The binder, an antibody Fv, covered a mostly helical surface of a stress responsive A/B barrel domain protein from Planctomycetota, where exposed aliphatic side chains lay among polar and charged ones. All structures and shifts in binding described here were predicted by a computational model, and none was observed experimentally.

Target sequence: MPLHHNVFFSLKDDSPEKIESLLGAIDKYLTHHDGVLHCSGGKLVSDLARPVNDHDFQVGLNVIFETREQHDVYQTAERHLQFINEQKENWDKVRVFDYQS

Starting Fv: VH: QVQLVESGGGVVRPGRSLRLSCAASGFTFSDHMFNWVRQAPGKGLEWVAYISTDGEFQYYRDSVKGRFTISRDDSKNTLYLQMNSLRTEDTAVYYCARGAQTTPEGPASPGALDVWGLGTTVTVSS VL: DIVMTQSPLSLSVTPGEPASISCRSSQSLNEGLSYNLLDWYLQKPGHSPQLLIYLASKRFSGVPDRFSGSGSGTEYTLKISRVEAEDVGVYYCMQGPNFKLTFGQGTKLEIK

Folding the sequences together gives this model.
Amino acid sequence: MPLHHNVFFSLKDDSPEKIESLLGAIDKYLTHHDGVLHCSGGKLVSDLARPVNDHDFQVGLNVIFETREQHDVYQTAERHLQFINEQKENWDKVRVFDYQS
Amino acid sequence: QVQLVESGGGVVRPGRSLRLSCAASGFTFSDHMFNWVRQAPGKGLEWVAYISTDGEFQYYRDSVKGRFTISRDDSKNTLYLQMNSLRTEDTAVYYCARGAQTTPEGPASPGALDVWGLGTTVTVSS
Amino acid sequence: DIVMTQSPLSLSVTPGEPASISCRSSQSLNEGLSYNLLDWYLQKPGHSPQLLIYLASKRFSGVPDRFSGSGSGTEYTLKISRVEAEDVGVYYCMQGPNFKLTFGQGTKLEIK
């Protein structure tokens, strides 16, 4: 069953330069892992502002894995850990929502 | 048979250089990250340096940064540690250690040092 | 920069009895993800270290099931349910989230 891994980053410094740095790192480190059906990063769409829209983040990351096991492999993959090491100093809050389909 | 064999240790005076080698066999060298770990006589384990699977990233403990260089030659299945400006506090047994490869049963981590050599002894004394 | 503190630094155990070793980190090791980058190693007298536990709780291949790891965040424990003579040696925890690996001071386990 595919596993949907959704991550929402709130940044300490949310300047455009830092947002683009995080987006660039997602592209550099997190794309093209074995067993990944989809990987994308993107900015908050701030003009979609119904009361149910959560705006308490700046960058969203969506990764879809073929299996739970491939998610577990990704979690400790060297490039995923390099991503964390490069970017984590600017993270204020990281929220993760995982579900299976 | 998976094996790591260190060499290049010896007795040197402070300020000199040594180059350690770690010859690997029995596995695909290019699929793994590696570390050097040292142990001074009667002391605990101390991490020295790390090199990534593709060789793009290296990290060092602060006390050796600028003096030691980790490198790898995947065509020779060999890991290196160039040690310059040696000090008496660098006296130790130096181990090379392989990072575990990710498997279906469990993912690898930057640690997960699943294969170690027997070590090579470096003594720095006046 | 992450300090690993082991407790106790030495223990003497009657064969067949349990043992427990604690490891505390100065910073969280899970990085807000579903894993803990904490390993346990055993160095038997006169030998190189060997991996026992990785990711805080996963036993490495060939490690007996009397060894178990647990914990999260900053607090981790290695348990041996029934100590055997072959378990003698020095146990180290080690962290790796920032690629600057650090070991605890070691815990010497002896049979009494």

Numbering ran sequentially along each chain, without an antibody scheme. Binder residues are marked heavy or light, and unmarked residues belong to the target. Initially, CDR-H2 faced Tyr29, Glu78, Arg79 and Gln82, CDR-H3 lay across Val73, Thr76 and Leu81, and the light chain covered the helical stretch from Gln75 to Asn85. Each round was built on, and compared with, the best design so far, called the parent sequence.

Round 1 introduced heavy p.Thr102Asn/light p.Leu33Ile/light p.Ser34Thr. Heavy Thr102 in CDR-H3 had rested against Val73, while in CDR-L1 light Leu33 met Ile84 and light Ser34 grazed Gln75. The variant was superior by the score and became the parent sequence. Heavy Asn102 hydrogen-bonded to the backbones of Val73 and Thr76 and to the Thr76 side chain, and touched Ala77. Light Ile33 reached Ile84, Trp91 and Val94, and light Thr34 brushed Ile84. Either polar pairing or wider hydrophobic contact may have helped.

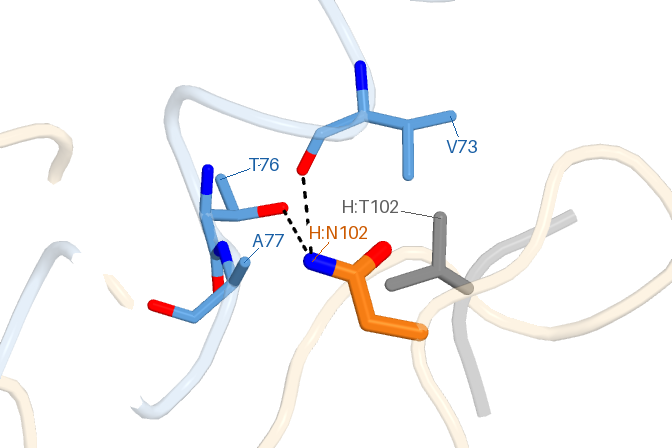
Heavy p.Thr102Asn with Val73, Thr76 and Ala77, showing the old side chain in gray, the new one in orange and target residues in blue. Dashes in these pictures mark polar contacts in a single prediction; the text follows the consensus of the predictions, so the two can differ.

Round 2 applied heavy p.Asn102Lys to the asparagine that bonded to Val73 and Thr76. The score was essentially unchanged, and the parent sequence stayed. The lysine traded those hydrogen bonds for a salt bridge with Asp34, apparently an even exchange.

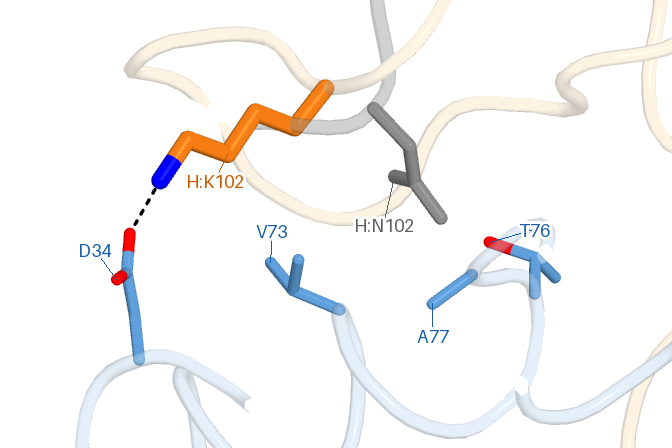
Heavy p.Asn102Lys with Asp34, Val73, Thr76 and Ala77.

Round 3 tested heavy p.Tyr50Asn/p.Gly111Leu. The CDR-H2 tyrosine had hydrogen-bonded to Glu78 and Gln82, and the CDR-H3 glycine had no stable contact. Superior by the score, the pair was carried forward. Heavy Asn50 held no lasting contact and heavy Leu111 only skimmed Leu81, but heavy Pro107 now met Asp72, light Glu31 paired with Lys88, and light Ile33 shifted from Ile84 to Leu81. The changed residues' own contacts did not explain the gain, which may have come from the loops resettling.

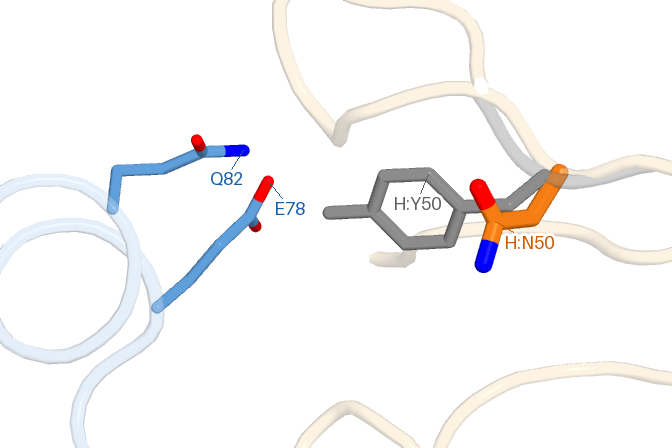
Heavy p.Tyr50Asn with Glu78 and Gln82.

In round 4, heavy p.Tyr59Thr/light p.Ile33Asn replaced a CDR-H2 tyrosine bonded to Gln82 and the isoleucine lying against Leu81. The result was inferior by the score. Heavy Thr59 lost touch with the target, light Asn33 lay against Gln75, and hydrogen bonds from light Thr34 to Gln75 and from heavy Asn102 to Val73 disappeared. Threonine was probably too short for Gln82, and asparagine a poor partner for leucine.

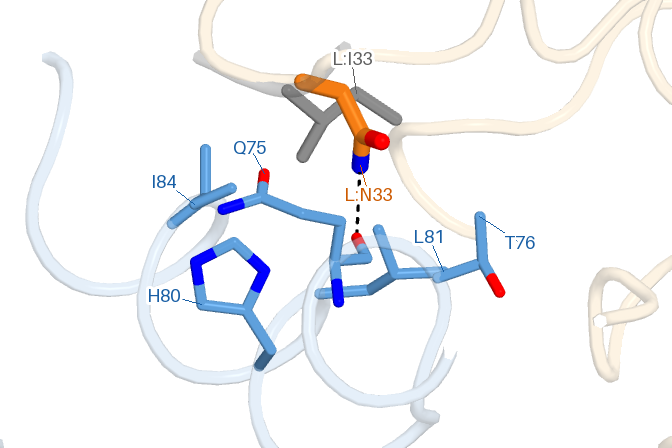
Light p.Ile33Asn with Gln75, Thr76, His80, Leu81 and Ile84.

Round 5 made heavy p.Ser52Thr/p.Phe57Ile in CDR-H2, where the serine had grazed Glu78 and Gln82 and the phenylalanine had pressed against Tyr29 and Gln82. By the score, this variant was inferior. Heavy Thr52 remained peripheral, heavy Ile57 scarcely reached the ring's former partners, and heavy Glu56 lost its salt bridge to Lys28. A branched side chain seemingly could not replace the broad aromatic face.

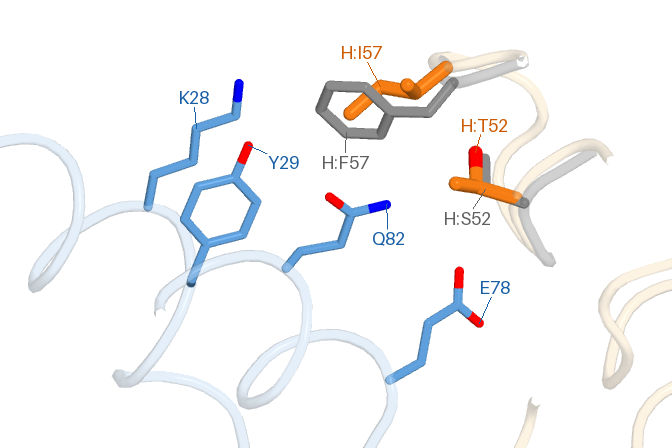
Heavy p.Ser52Thr/p.Phe57Ile with Lys28, Tyr29, Glu78 and Gln82.

Round 6 combined heavy p.Asn102Tyr/light p.Phe99Thr. The asparagine had touched Val73 and bonded to its backbone, and the CDR-L3 phenylalanine had covered Leu81, Gln82 and Asn85. The combination proved far inferior by the score. The complex could not be modelled reliably, so no new contacts could be assigned. Loss of the light-chain ring and added bulk in CDR-H3 were both plausible causes.

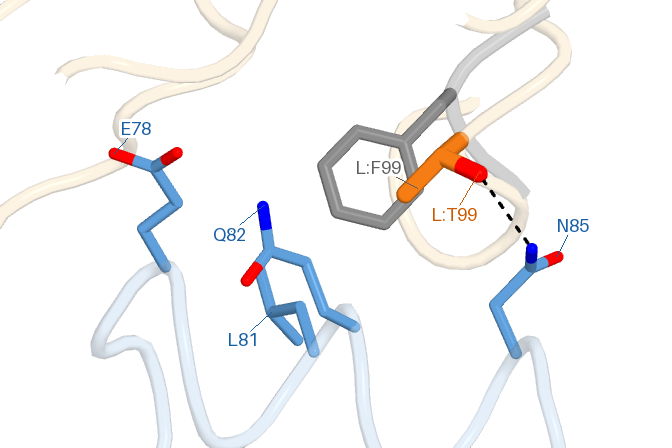
Light p.Phe99Thr with Glu78, Leu81, Gln82 and Asn85.

Round 7 made one change, light p.Gly32Met, at a CDR-L1 glycine in marginal contact with Gln75, His80 and Ile84. It was superior by the score and entered the parent sequence. The methionine settled against Ile84, Trp91 and Val94. Covering this hydrophobic patch with a flexible nonpolar side chain apparently outweighed losing the salt bridge from light Glu31 to Lys88 and the contact of light Leu55 with Thr76.

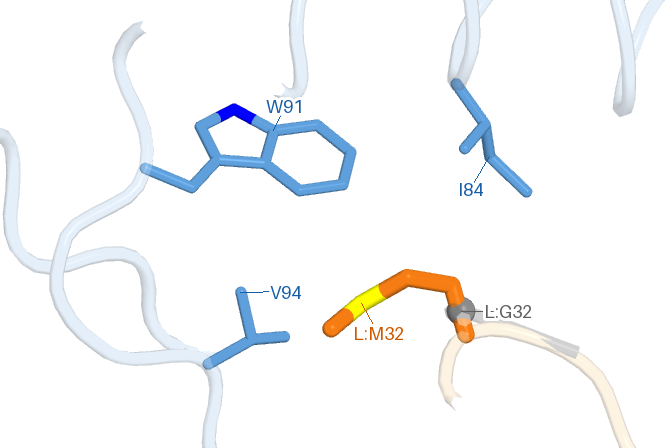
Light p.Gly32Met with Ile84, Trp91 and Val94.

Round 8 introduced heavy p.Met33His/p.Thr53His/p.Pro107Gly. The CDR-H1 methionine had leaned on Glu78, the CDR-H2 threonine had bonded to Glu78 through both backbone and side chain, and the CDR-H3 proline had covered Asp72 and Val73. The score placed this variant as far inferior. Heavy His33 made no stable contact, heavy His53 kept only a side-chain bond to Glu78, and heavy Gly107 merely brushed Thr76. A looser hold on Glu78 and a more flexible loop may both have contributed.

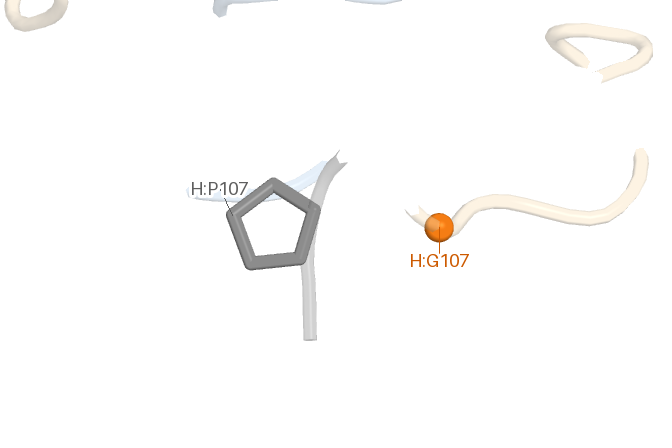
Heavy p.Pro107Gly, with the old binder laid onto the new pose and no target residue near enough to draw.

Round 9 tested heavy p.Thr53Tyr/p.Asn102Lys, replacing the threonine bonded to Glu78 and the asparagine that now touched Val73 and bonded to Thr76. The pair was inferior by the score. Heavy Tyr53 lay against Glu78 and kept only the backbone bond, while heavy Lys102 touched Val73 alone. Because the lysine had been neutral in an earlier parent sequence, loss of the threonine hydroxyl seemed the likelier cause.

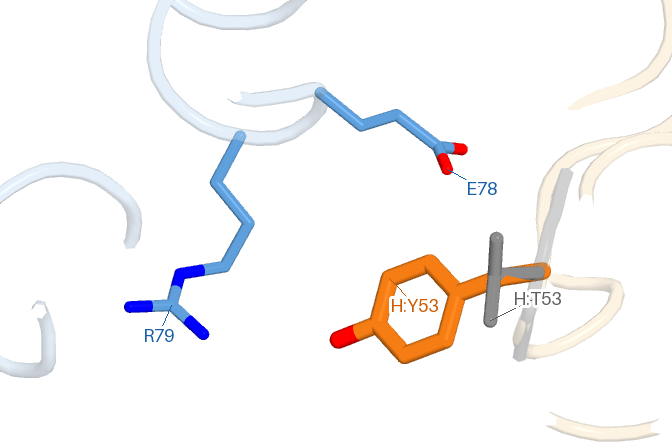
Heavy p.Thr53Tyr with Glu78 and Arg79.

In round 10, heavy p.Ser52Asn/p.Pro107Trp altered the serine bordering Glu78 and Gln82 and the proline on Asp72 and Val73. An inferior score followed. Heavy Asn52 gained a hydrogen bond to Glu78 and heavy Trp107 retained the proline's partners, although heavy Asn102 left Val73. These contacts explained little, and the proline may have mattered for loop shape.

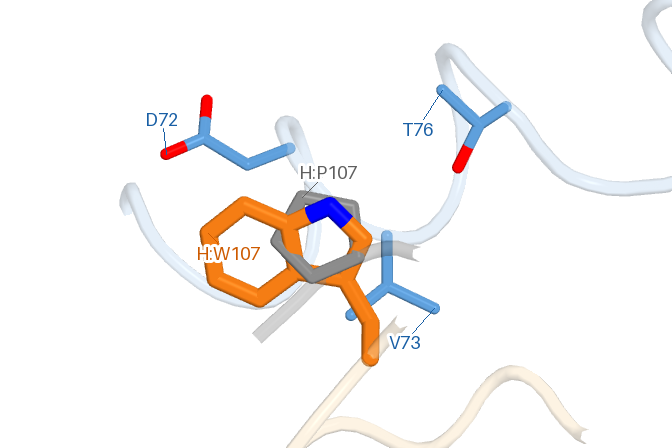
Heavy p.Pro107Trp with Asp72, Val73 and Thr76.

Round 11 applied heavy p.Glu56Lys/light p.Asn98Ser. The CDR-H2 glutamate had formed a salt bridge with Lys28, and the CDR-L3 asparagine had skimmed Asn85. This variant was inferior to the parent sequence by the score. Light Ser98 still skimmed Asn85, but heavy Lys56 found no partner and heavy Tyr59 lost its bond to Gln82. Reversing the charge beside Lys28 probably cost more than new light-chain contacts with Ile84, Asn85 and Lys88 returned.

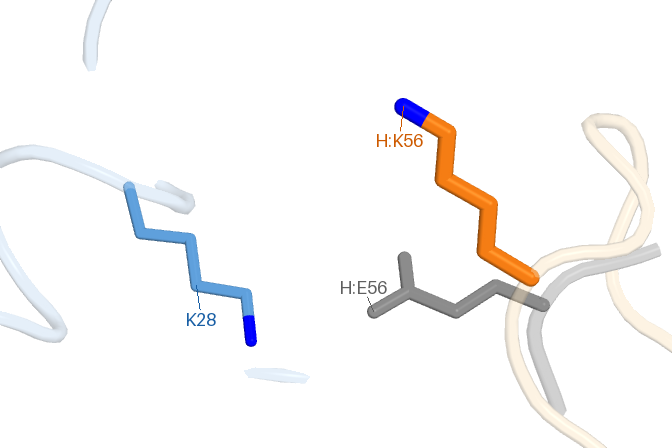
Heavy p.Glu56Lys with Lys28.

Round 12 made heavy p.Met33Arg at the methionine resting on Glu78. The two designs were comparable by the score, and methionine was retained. Arginine preserved the contact and added a salt bridge to Glu78, whose benefit may have been offset by the cost of stripping water from both charges.

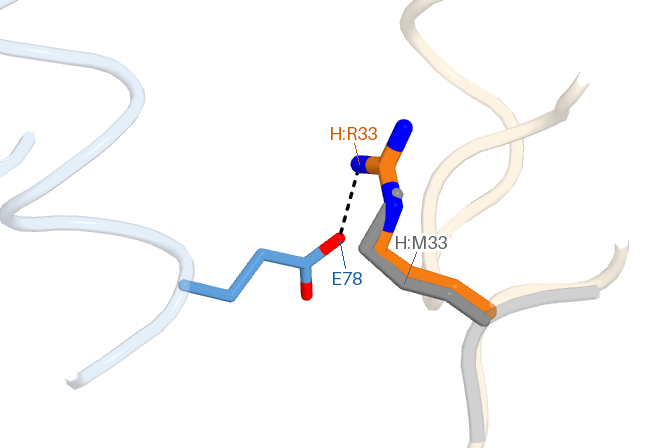
Heavy p.Met33Arg with Glu78.

In round 13, heavy p.Leu111Phe enlarged a side chain that had only just reached Leu81. The score stayed about level, and the change was not kept. The ring made fuller contact with Leu81, and light Phe99 gained contact with Glu78. Other residues already surrounded Leu81, so further cover perhaps added little.

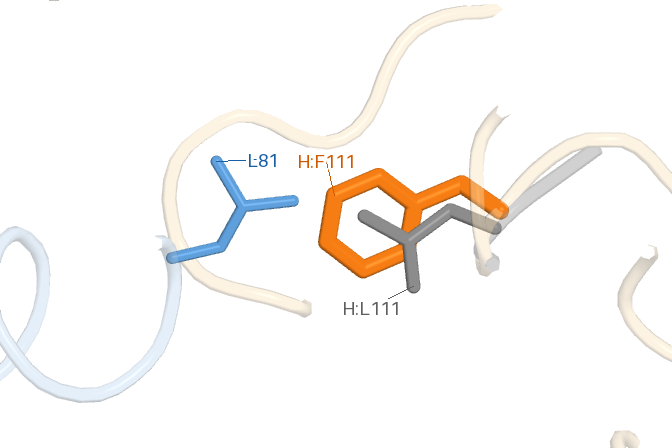
Heavy p.Leu111Phe with Leu81.

Round 14 combined heavy p.Met33Lys/light p.Phe99His, at the methionine on Glu78 and the ring over Leu81, Gln82 and Asn85. By the score, the outcome was far inferior. Both new residues kept those contacts, with heavy Lys33 adding a salt bridge to Glu78 and light His99 a hydrogen bond to Gln82. The contacts alone did not account for the drop, but burying a charge and placing a polar ring against leucine could both have been costly.

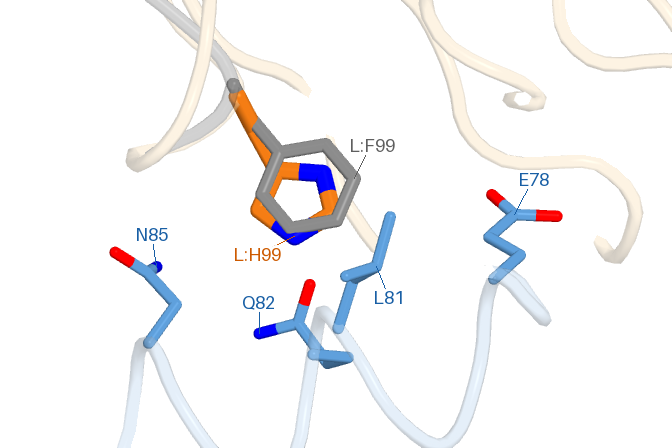
Light p.Phe99His with Glu78, Leu81, Gln82 and Asn85.

Round 15 introduced light p.Met32Tyr/p.Tyr35Trp/p.Phe99Thr. The methionine had covered Ile84, Trp91 and Val94, the CDR-L1 tyrosine Asp72, Gln75 and Thr76, and the phenylalanine Leu81, Gln82 and Asn85. The set ranked inferior by the score. Light Tyr32 held the patch and added Lys88, while light Trp35 bonded to the Asp72 backbone but left Gln75. Light Thr99 only grazed Asn85, and the links from heavy Glu56 to Lys28 and heavy Tyr59 to Gln82 broke. Reduced packing on Leu81 plausibly contributed, although no change was isolated.

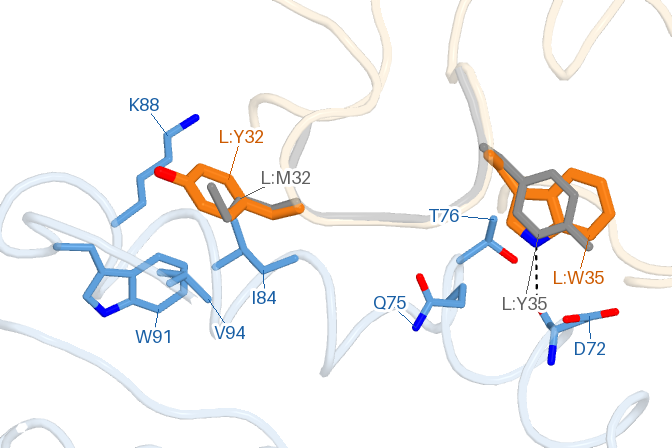
Light p.Met32Tyr/p.Tyr35Trp with Asp72, Gln75, Thr76, Ile84, Lys88, Trp91 and Val94.

Round 16 tested heavy p.Gly106Val/heavy p.Pro110Met/light p.Ile33Ser. In CDR-H3 the glycine had no lasting contact and the proline had sat against Glu78 and Leu81, while light Ile33 also touched Leu81. The variant was inferior by a wide margin on the score. Heavy Val106 stayed unengaged, heavy Met110 met Ala77 and Glu78, and light Ser33 brushed Gln75. Light Thr34 lost its bonds to Gln75, and heavy Asp54 came close to the like-charged Glu78. Uncovering Leu81 and this repulsion were likely contributors.

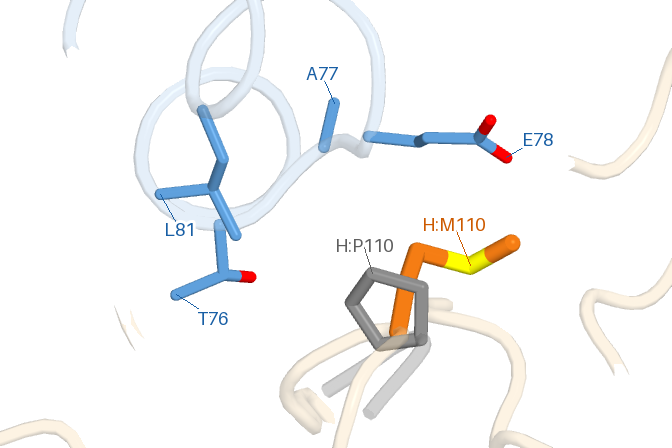
Heavy p.Pro110Met with Thr76, Ala77, Glu78 and Leu81.

Round 17 applied heavy p.Asn102Ser/p.Pro110Lys to the asparagine at Val73 and Thr76 and the proline at Glu78 and Leu81. The pair scored as inferior. Heavy Ser102 scarcely reached either partner, and heavy Lys110 touched Glu78 without forming a salt bridge or meeting Leu81. The lost hydrogen bond and nonpolar contact may both have mattered.

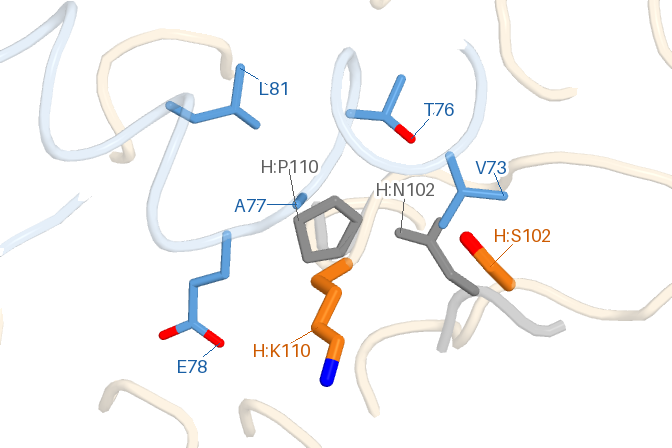
Heavy p.Asn102Ser/p.Pro110Lys with Val73, Thr76, Ala77, Glu78 and Leu81.

The best design overall was the parent sequence established in round 7, carrying heavy p.Tyr50Asn/p.Thr102Asn/p.Gly111Leu and light p.Gly32Met/p.Leu33Ile/p.Ser34Thr. It was far superior to the start by the score, and its interface was predicted with confidence.

Final Fv: VH: QVQLVESGGGVVRPGRSLRLSCAASGFTFSDHMFNWVRQAPGKGLEWVANISTDGEFQYYRDSVKGRFTISRDDSKNTLYLQMNSLRTEDTAVYYCARGAQNTPEGPASPLALDVWGLGTTVTVSS VL: DIVMTQSPLSLSVTPGEPASISCRSSQSLNEMITYNLLDWYLQKPGHSPQLLIYLASKRFSGVPDRFSGSGSGTEYTLKISRVEAEDVGVYYCMQGPNFKLTFGQGTKLEIK

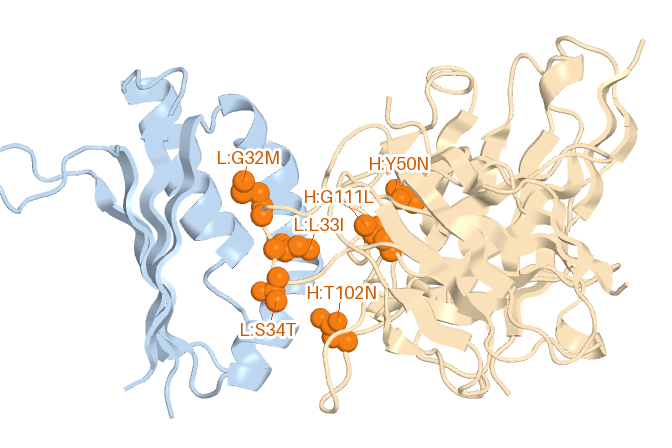
The whole final complex, with the target in pale blue, the binder in pale orange and side chains that differ from the start as orange spheres.

The predictions favored nonpolar cover of two neighboring areas. The patch of Ile84, Trp91 and Val94 suited methionine at light 32, the only gain traced to a single change. Leu81 was best enclosed by light Ile33, light Leu37, light Phe99 and heavy Pro110. Around this core, they favored aromatic rings at heavy 57 and light 35, proline at heavy 107, and an acid at heavy 56 facing Lys28. The preferred hydrogen bonds joined heavy Thr53 to Glu78, heavy Tyr59 to Gln82 and Asn85, light Thr34 to Gln75, and both heavy Asn102 and the heavy Ala108 backbone to Thr76.

The predictions disfavored small or polar replacements at light 33 and light 99, loss of the proline at heavy 107 or heavy 110, bulky rings at heavy 53, and a positive charge facing Lys28, although these lessons rested on combined changes. An added salt bridge to Glu78 or a larger ring at heavy 111 brought no predicted gain in binding.